# Reviewing a minibinder against a TusA family sulfurtransferase

Target, a Synechococcaceae TusA family protein or one domain of it: MNAAVPAASGGGDQTPEEAPEQIAIAACLDLVGTPCPLNFIRTRLALERIPDGAWLQVDLDPGEPLTMVSQGIAADGHGLRQAARNDGSVRLWIRRHGA

Starting binder, 81 residues: SRNARRARLMIRYLRRQLRKYGEGSREGRRMRRALRNLIRALRYAPEEEIPVERVRELIRAMGMPLSARLFEEALRAAERQ

Modelled complex:
């Protein structure tokens, strides 16, 4: 039950891989250094511009930025996966609503 | 622009409210955080061509009733000017 599948659901686990192998990234946002709530606002607007079921990649600061965006994305019903990066930032892969 | 003018007037109101709260209590810190977050959003919205009405929708989507209430108060204040 502890299989570390790269495309693990739920996220929040420290998965070292960049993007799961089947993911076509429709857009990328670099939000490192972007304060709340702008990180959430920009993420939400970017999601609205990609097709349903497509993936958005977002880089964020840990702490409040990660918490706010993750909570907002979950509340919207989008899929979410994450991995820590070497520079201490967090990379999110968000699947628009259809996940 | 009209969008930028509304944002500036809303920020003026919110900064005035911000001065009413200190850092010494949990409620004050919560209020100050909500105010600063709204000011931040409203400062960036015109630069990204995001209408104030869109910011309203996004704040409500975050499920933060304090921020939503403060937004509407600031909008009403801006409309009186």
């Amino acid at each position: 039950m502890n299989a570390a599948v790269p495309a693990a659901s739920g996220g929040g686990d420290q998965t070292p891989e960049e993007a799961p192998e089947q993911i076509a990234i429709a857009a990328c946002l670099d939000l490192v250094g972007t304060p709340c709530p702008l990180n959430f606002i920009r993420t939400r607007l970017a999601l609205e511009r990609i097709p349903d079921g497509a993936w958005l990649q977002v880089d964020l600061d840990p702490g409040e930025p990660l918490t706010m965006v993750s909570q907002g994305i979950a509340a919207d019903g989008h899929g979410l996966r994450q991995a820590a990066r070497n520079d201490g930032s967090v990379r999110l892969w968000i699947r628009r609503h259809g996940a | 622009s009209r969008n930028a003018r509304r944002a500036r007037l809303m920020i003026r109101y919110l900064r005035r409210q911000l001065r009413k709260y200190g850092e010494g209590s949990r409620e004050g810190r919560r209020m100050r955080r909500a105010l600063r977050n709204l000011i931040r959003a409203l400062r960036y919205a015109p630069e990204e061509e995001i209408p104030v009405e869109r910011v309203r929708e996004l704040i409500r989507a975050m499920g933060m009733p304090l921020s939503a209430r403060l937004f509407e108060e600031a909008l009403r204040a801006a409309e009186r000017q």

The site on the target runs from a loop, G33 to C36, into a helix bearing P37, L38, F40, I41, R42, R44, L45 and E48, with helical residues E64, M68 and D76 nearby. Much of it is nonpolar, interspersed with charges. The binder meets it with its second and third helices and the loop between them.

All structures and binding changes here are computed predictions, and none is a laboratory measurement. Each mutant is made from, and compared with, the working design, meaning the best design up to that point.

## N37F + Y44L

In the binder's second helix, N37 rests on the target's P37, and Y44 on the target's L38. Predicted effect of N37F + Y44L on the binder's hold: looser.

The mutant has no reliable pose. Both new side chains are hydrophobic, but phenylalanine may crowd the proline, and leucine may lack tyrosine's reach.

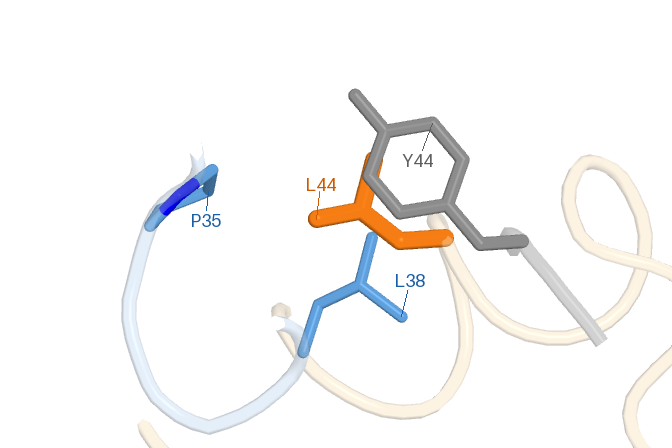
Y44L beside the target's P35 and L38, with the old side chain gray, the new one orange and target residues blue. Dashes in these pictures mark polar contacts in a single prediction; the description keeps to bonds found in a majority of the models.

## I50W + R54N

The binder's loop residue I50 touches the target's L45, while R54, in the third helix, forms a salt bridge with the target's E48. The predicted affinity conferred by I50W + R54N trails that of the working design by a wide margin.

No placement is convincing. Asparagine is short and neutral, so it cannot keep the salt bridge, and tryptophan may be too bulky for the loop. Either could explain the loss.

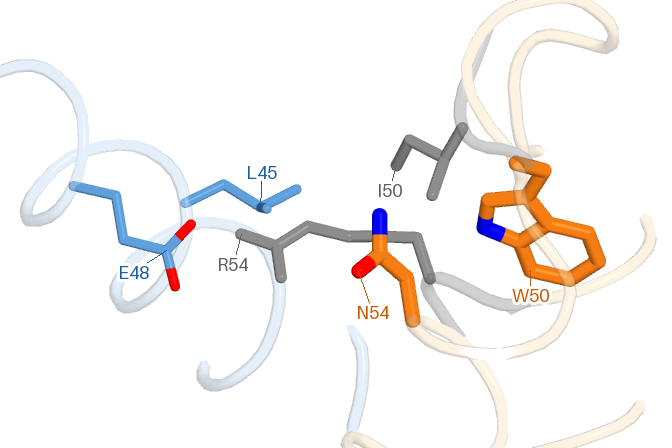
I50W + R54N overlaid on the earlier pose, near the target's L45 and E48.

## N37H + A41Y

Binder N37 sits on the target's P37, and binder A41, a helical turn away, grazes the target's P37, L38 and I41. The expected effect of N37H + A41Y is that binding gets weaker.

The pose is uncertain. Two added rings may hold the second helix away from the target.

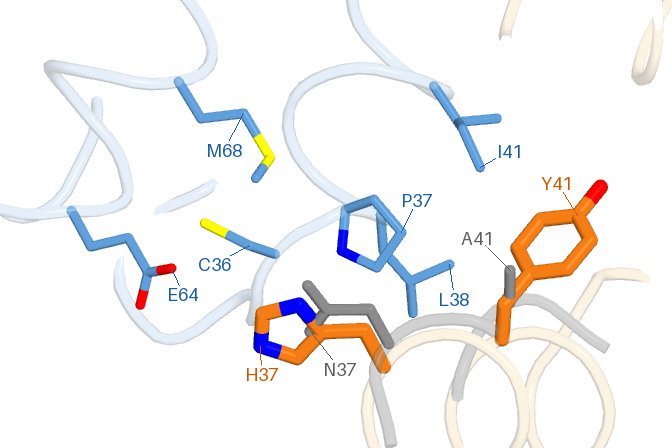
N37H + A41Y overlaid on the earlier pose, near the target's P37, L38 and I41.

## N37H + Y44R

This mutant replaces the binder's N37 and Y44, which contact the target's P37 and L38 respectively. With N37H + Y44R, the modelled hold is much looser.

Again no pose is dependable. Arginine exchanges an aromatic face for a positive charge, plausibly a poor partner for leucine on a helix that already carries arginines. Histidine may add to the cost.

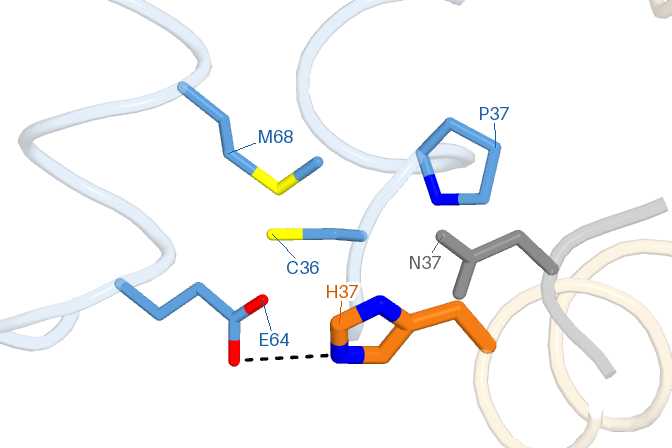
N37H near the target's C36, P37, E64 and M68.

## R54Q + L58I

In the binder's third helix, R54 pairs with the target's E48, and L58 lies against the target's I41 and R44. R54Q + L58I leaves predicted affinity far below that of the working design.

The binder finds no settled position. Both mutants that remove the charge at position 54 fare very poorly, which suggests the salt bridge matters, though each carries a second substitution.

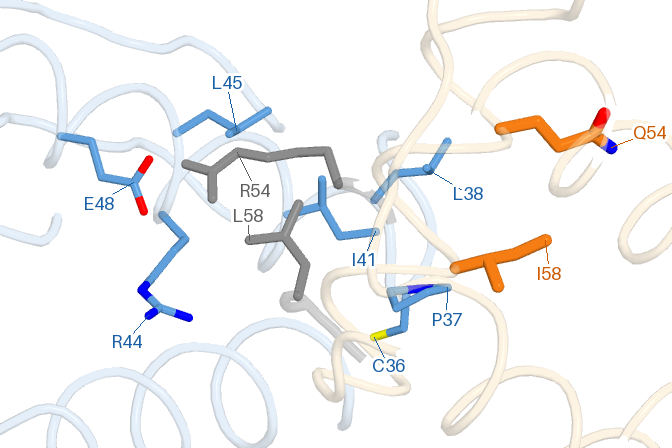
R54Q + L58I overlaid on the earlier pose, near the target's I41, R44, L45 and E48.

## R33Y + A41L

Binder R33 only brushes the target's E64, and binder A41 lightly meets the target's P37, L38 and I41. R33Y + A41L is expected to weaken binding.

There is no trustworthy pose to inspect. Leucine suits these nonpolar neighbours chemically but may not fit, while tyrosine gives up any attraction to the glutamate.

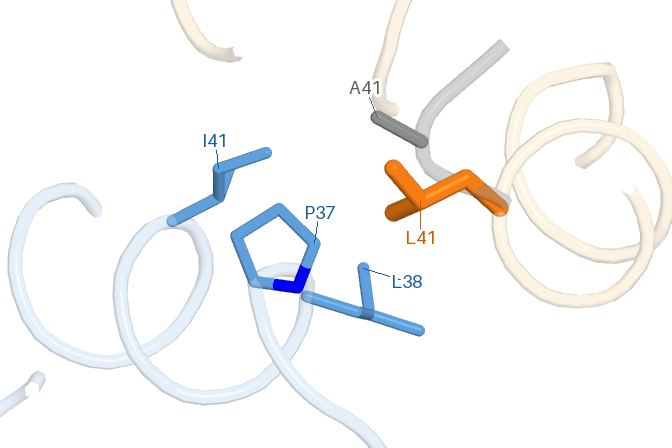
A41L beside the target's P37, L38 and I41.

## N37S + A41I

The binder's N37 and A41 both border the target's P37, with A41 also just reaching the target's L38 and I41. Computed effect of N37S + A41I on the hold: looser.

The placement stays unresolved. Shrinking position 37 to serine is not enough to give a gain in this pair, perhaps because isoleucine crowds position 41.

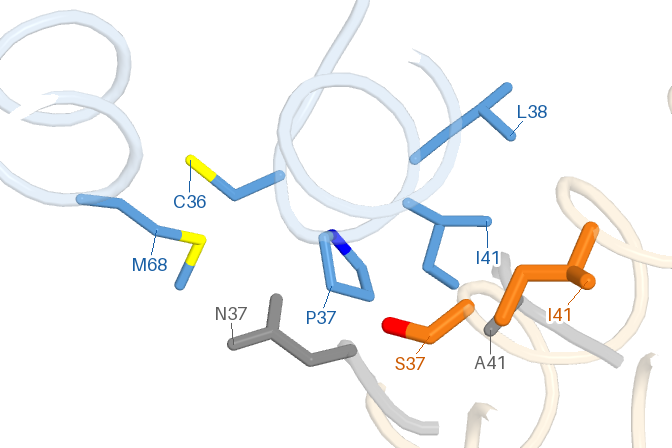
N37S + A41I near the target's C36, P37, L38 and I41.

## L58I + A61Y

Binder L58 contacts the target's I41 and R44, and binder A61 skims the target's R44 and D76. The predicted affinity of L58I + A61Y falls short of the working design's.

No clear pose emerges. Isoleucine branches next to the backbone, which may spoil the fit that leucine makes, and tyrosine may lack room at position 61.

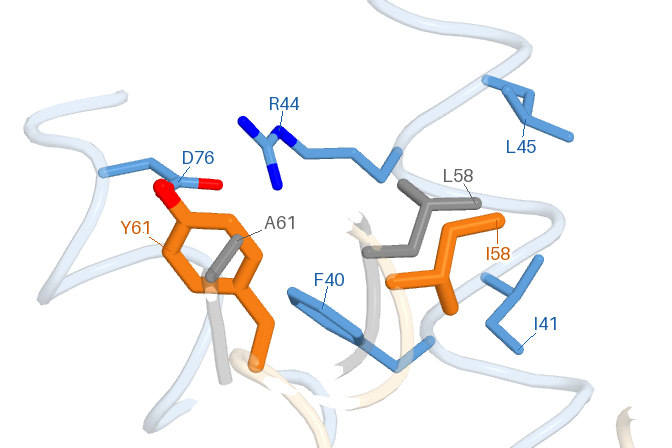
L58I + A61Y overlaid on the earlier pose, near the target's I41, R44 and D76.

## A41W + L58V

Binder A41 and L58 flank the target's I41, the alanine only lightly, and L58 also meets the target's R44. The predicted result of A41W + L58V is weaker binding.

This pose is also unreliable. Tyrosine, leucine, isoleucine and tryptophan at position 41 have now all appeared in poorer mutants, as has early branching at position 58. Both patterns suggest shape constraints, although neither is tested alone.

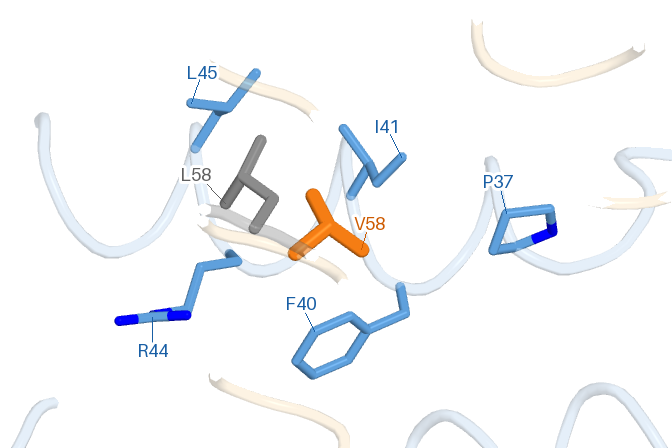
L58V overlaid on the earlier pose, near the target's F40, I41, R44 and L45.

## N37G + M64P

Binder N37 leans on the target's P37, whereas M64, in the loop after the third helix, has no lasting target contact. Predicted effect of N37G + M64P on the hold: tighter. This mutant becomes the working design.

G37 just skirts the target's P35, C36 and P37, and the new P64 packs against the target's M68. Unchanged residues gain contacts too: binder L38 and I59 meet the target's P37, and binder A41 settles on the target's L38. Removing a side chain probably lets the helix sit closer, while proline may steady the loop. Their contributions cannot be separated here.

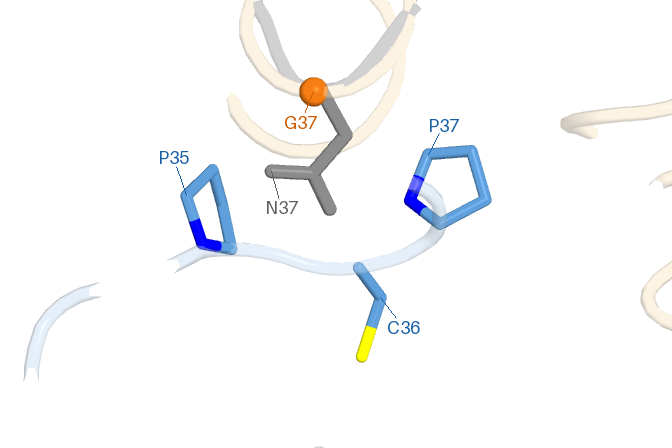
N37G beside the target's P35, C36 and P37, with the old binder overlaid on the new pose.

## L38G + I50L

Binder L38 now covers the target's P37, and binder I50 touches the target's L45. The modelled affinity of L38G + I50L lags far behind the working design's.

The mutant has no credible pose. Glycine here removes a nonpolar contact and may destabilise the helix, while leucine reshapes the loop's contact surface.

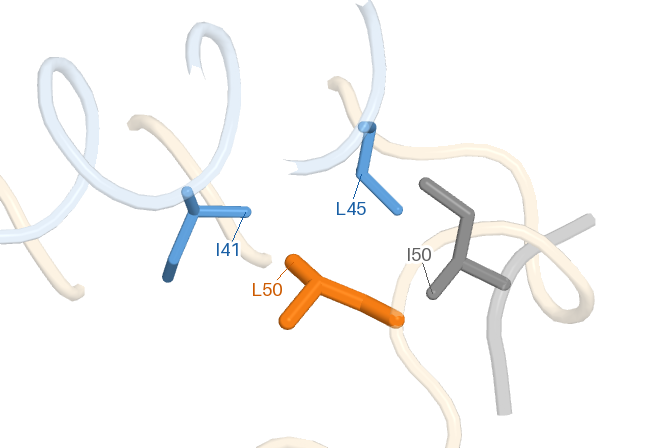
I50L overlaid on the earlier pose, near the target's I41 and L45.

## Y44W + M62Y

In the working design, binder Y44 lies on the target's L38 and R42, and binder M62, in the third helix, on the target's F40 and M68. Y44W + M62Y is expected to strengthen binding, and both substitutions are carried forward.

W44 keeps tyrosine's partners and extends to the target's L45. Y62 leaves the target's M68 but packs against F40, R44 and G72, and hydrogen bonds to the target's R44 and D76. The larger indole presumably covers more nonpolar surface, while tyrosine suits a spot where an aromatic residue adjoins charged ones.

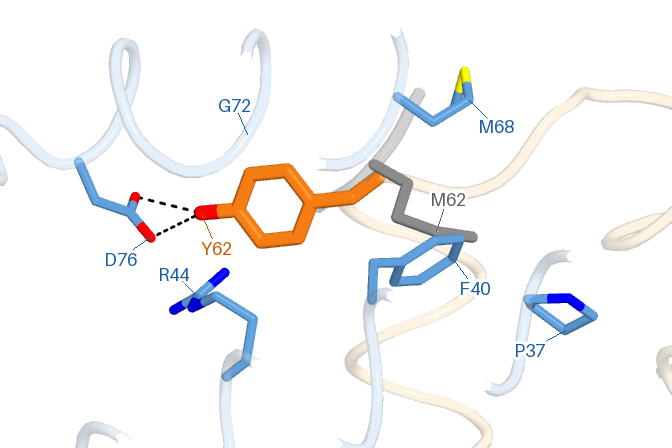
M62Y among the target's F40, R44, M68, G72 and D76.

## L58M + Y62W

Binder L58 touches the target's I41, R44 and L45. Binder Y62 lies against the target's F40, R44 and G72, with hydrogen bonds to R44 and D76. Predicted effect of L58M + Y62W on the hold: neither clearly tighter nor looser. The working design is retained.

M58 keeps all of leucine's partners, perhaps because it is flexible and unbranched. W62 loses the hydrogen bonds but packs against the target's F40, R44, G72 and D76, and binder R33 gains a salt bridge with the target's E64. These changes may offset one another, so the hydrogen bonds appear replaceable.

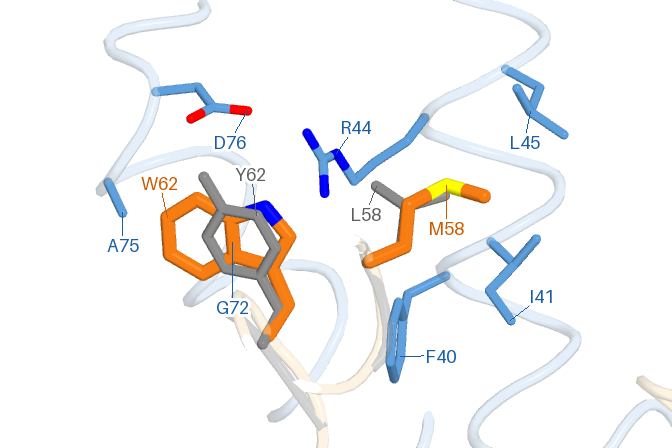
L58M + Y62W among the target's F40, I41, R44, L45 and D76.

## Q17M + I50V

Q17, in the binder's first helix, makes no consistent contact with the target, while binder I50 rests on the target's L45. The predicted affinity conferred by Q17M + I50V exceeds that of the working design, which this mutant replaces.

M17 still has no steady partner on the target, and V50 keeps the same leucine contact. The contacts do not explain the gain or show which substitution supplies it.

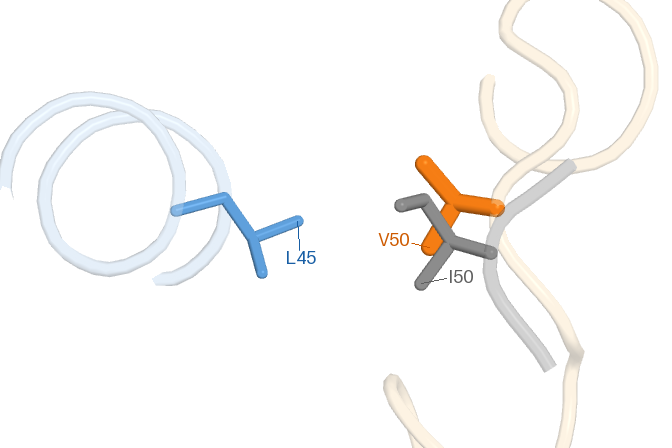
I50V beside the target's L45.

## R40Q + W44Q

In the binder's second helix, R40 lies along the target's P35, and W44 spans the target's L38, R42 and L45. The expected effect of R40Q + W44Q is that binding gets much weaker.

No dependable pose remains. Glutamine offers neither arginine's length nor tryptophan's broad face, so the helix probably loses packing at both places.

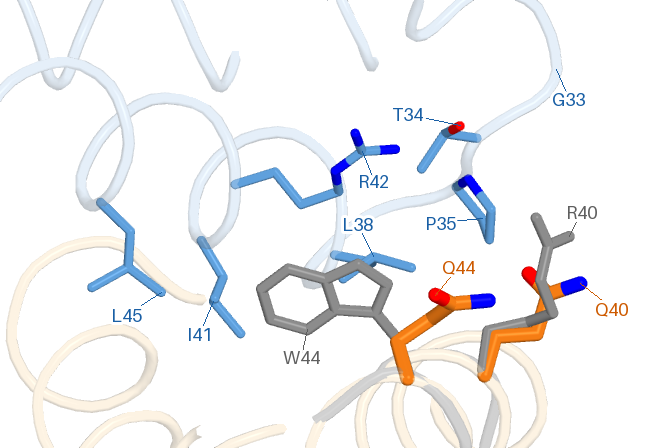
R40Q + W44Q overlaid on the earlier pose, near the target's P35, L38, R42 and L45.

## A34I + G37N

Binder A34, in the second helix, has no regular target contact, and binder G37 passes lightly over the target's P35, C36 and P37. With A34I + G37N, the predicted hold is far looser.

The pose becomes uncertain. Restoring asparagine may obstruct the close approach that glycine allows, though the added isoleucine could also interfere.

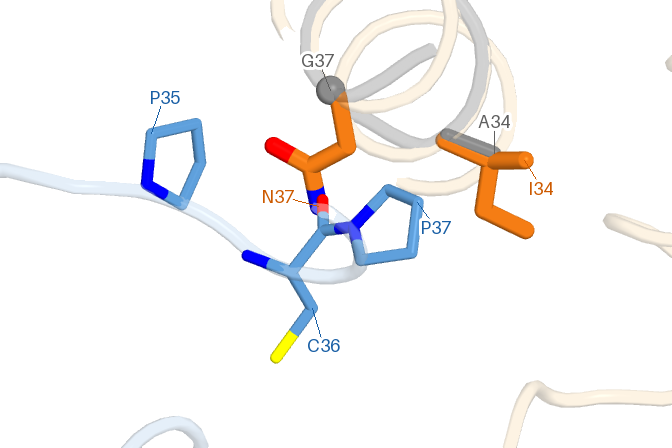
A34I + G37N overlaid on the earlier pose, near the target's P35, C36 and P37.

## G37N + G63M

Binder G37 grazes the target from P35 to P37, and the binder's loop residue G63 brushes the target's F40. The computed affinity of G37N + G63M is far below the working design's.

The binder cannot be placed with confidence. G37N accompanies a large loss with two different partners, strengthening the inference that position 37 needs clearance. Methionine may separately strain a loop that relies on glycine's flexibility.

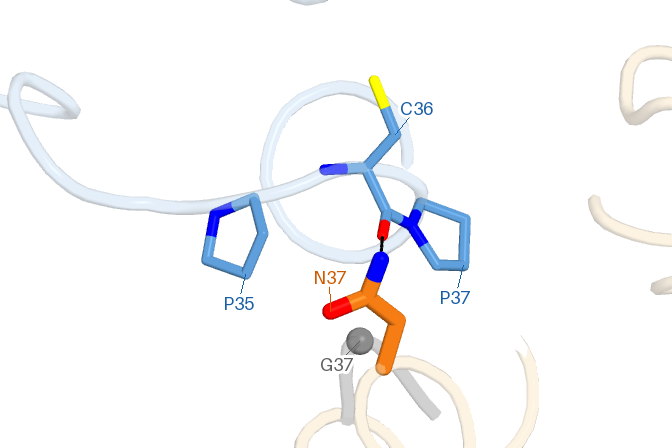
G37N beside the target's P35, C36 and P37.

## W44Y + Y62M

Binder W44 covers the target's L38, R42 and L45, while binder Y62 packs against the target's F40, R44 and D76 and hydrogen bonds to the last two. W44Y + Y62M, which restores both starting residues, is expected to weaken binding greatly.

The pose shifts. Y44 keeps the target's L38 and R42 but loses L45, and M62 returns to the target's F40 and M68 without the hydrogen bonds. This supports the value of the W44 and Y62 pair without ranking the two.

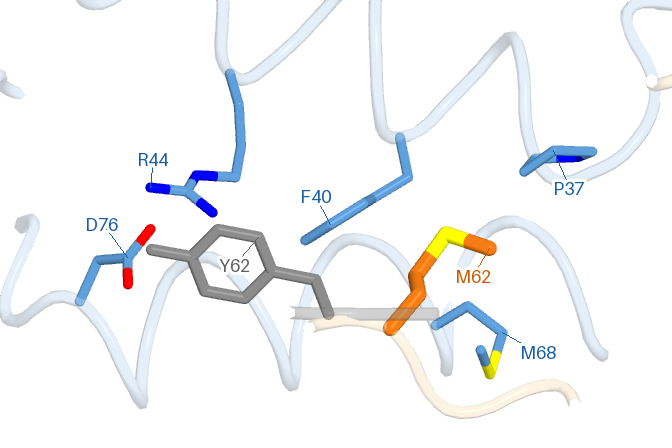
Y62M among the target's F40, R44, M68 and D76.

## What this target wants

The best design overall carries Q17M + N37G + Y44W + I50V + M62Y + M64P. Its modelled interface is confident, and its predicted binding is far better than the starting binder's.

Final binder: SRNARRARLMIRYLRRMLRKYGEGSREGRRMRRALRGLIRALRWAPEEEVPVERVRELIRAYGPPLSARLFEEALRAAERQ

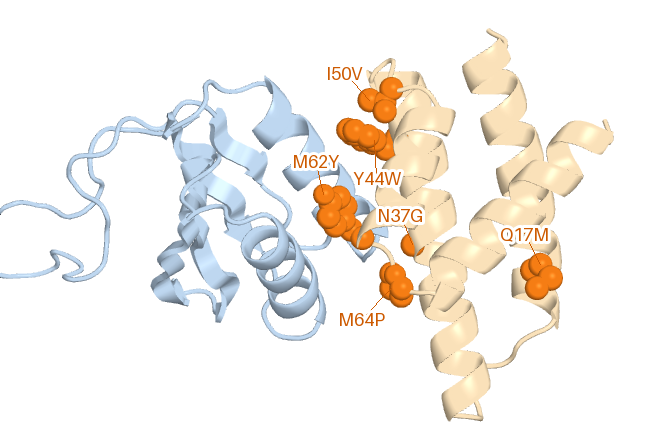
The whole final complex, with the target pale blue, the binder pale orange and the side chains that differ from the start as orange spheres.

Every mutant changes two residues, so preferences at single positions are inferences. Along the second helix, the predictions favor a close fit: glycine at binder position 37 and alanine at 41, with binder L38 and I59 packing on the target's P37 and binder R40 lying along the target's P35.

They also favor large aromatics at two binder positions. Tryptophan at 44 covers the target's L38, R42 and L45. Tyrosine at 62 joins the target's F40 to its charged R44 and D76, and tryptophan is comparable there when paired with L58M.

Elsewhere on the binder, the favored residues are leucine or methionine at 58 against the target's I41, R44 and L45, a compact nonpolar residue such as valine at 50, arginine at 54 opposite the target's E48, and proline at 64 against the target's M68.

The predictions argue against adding a side chain at binder position 37, bulk at 41 or 50, and isoleucine or valine at 58. They likewise disfavor neutralising position 54 or giving up the aromatic rings at 44 and 62.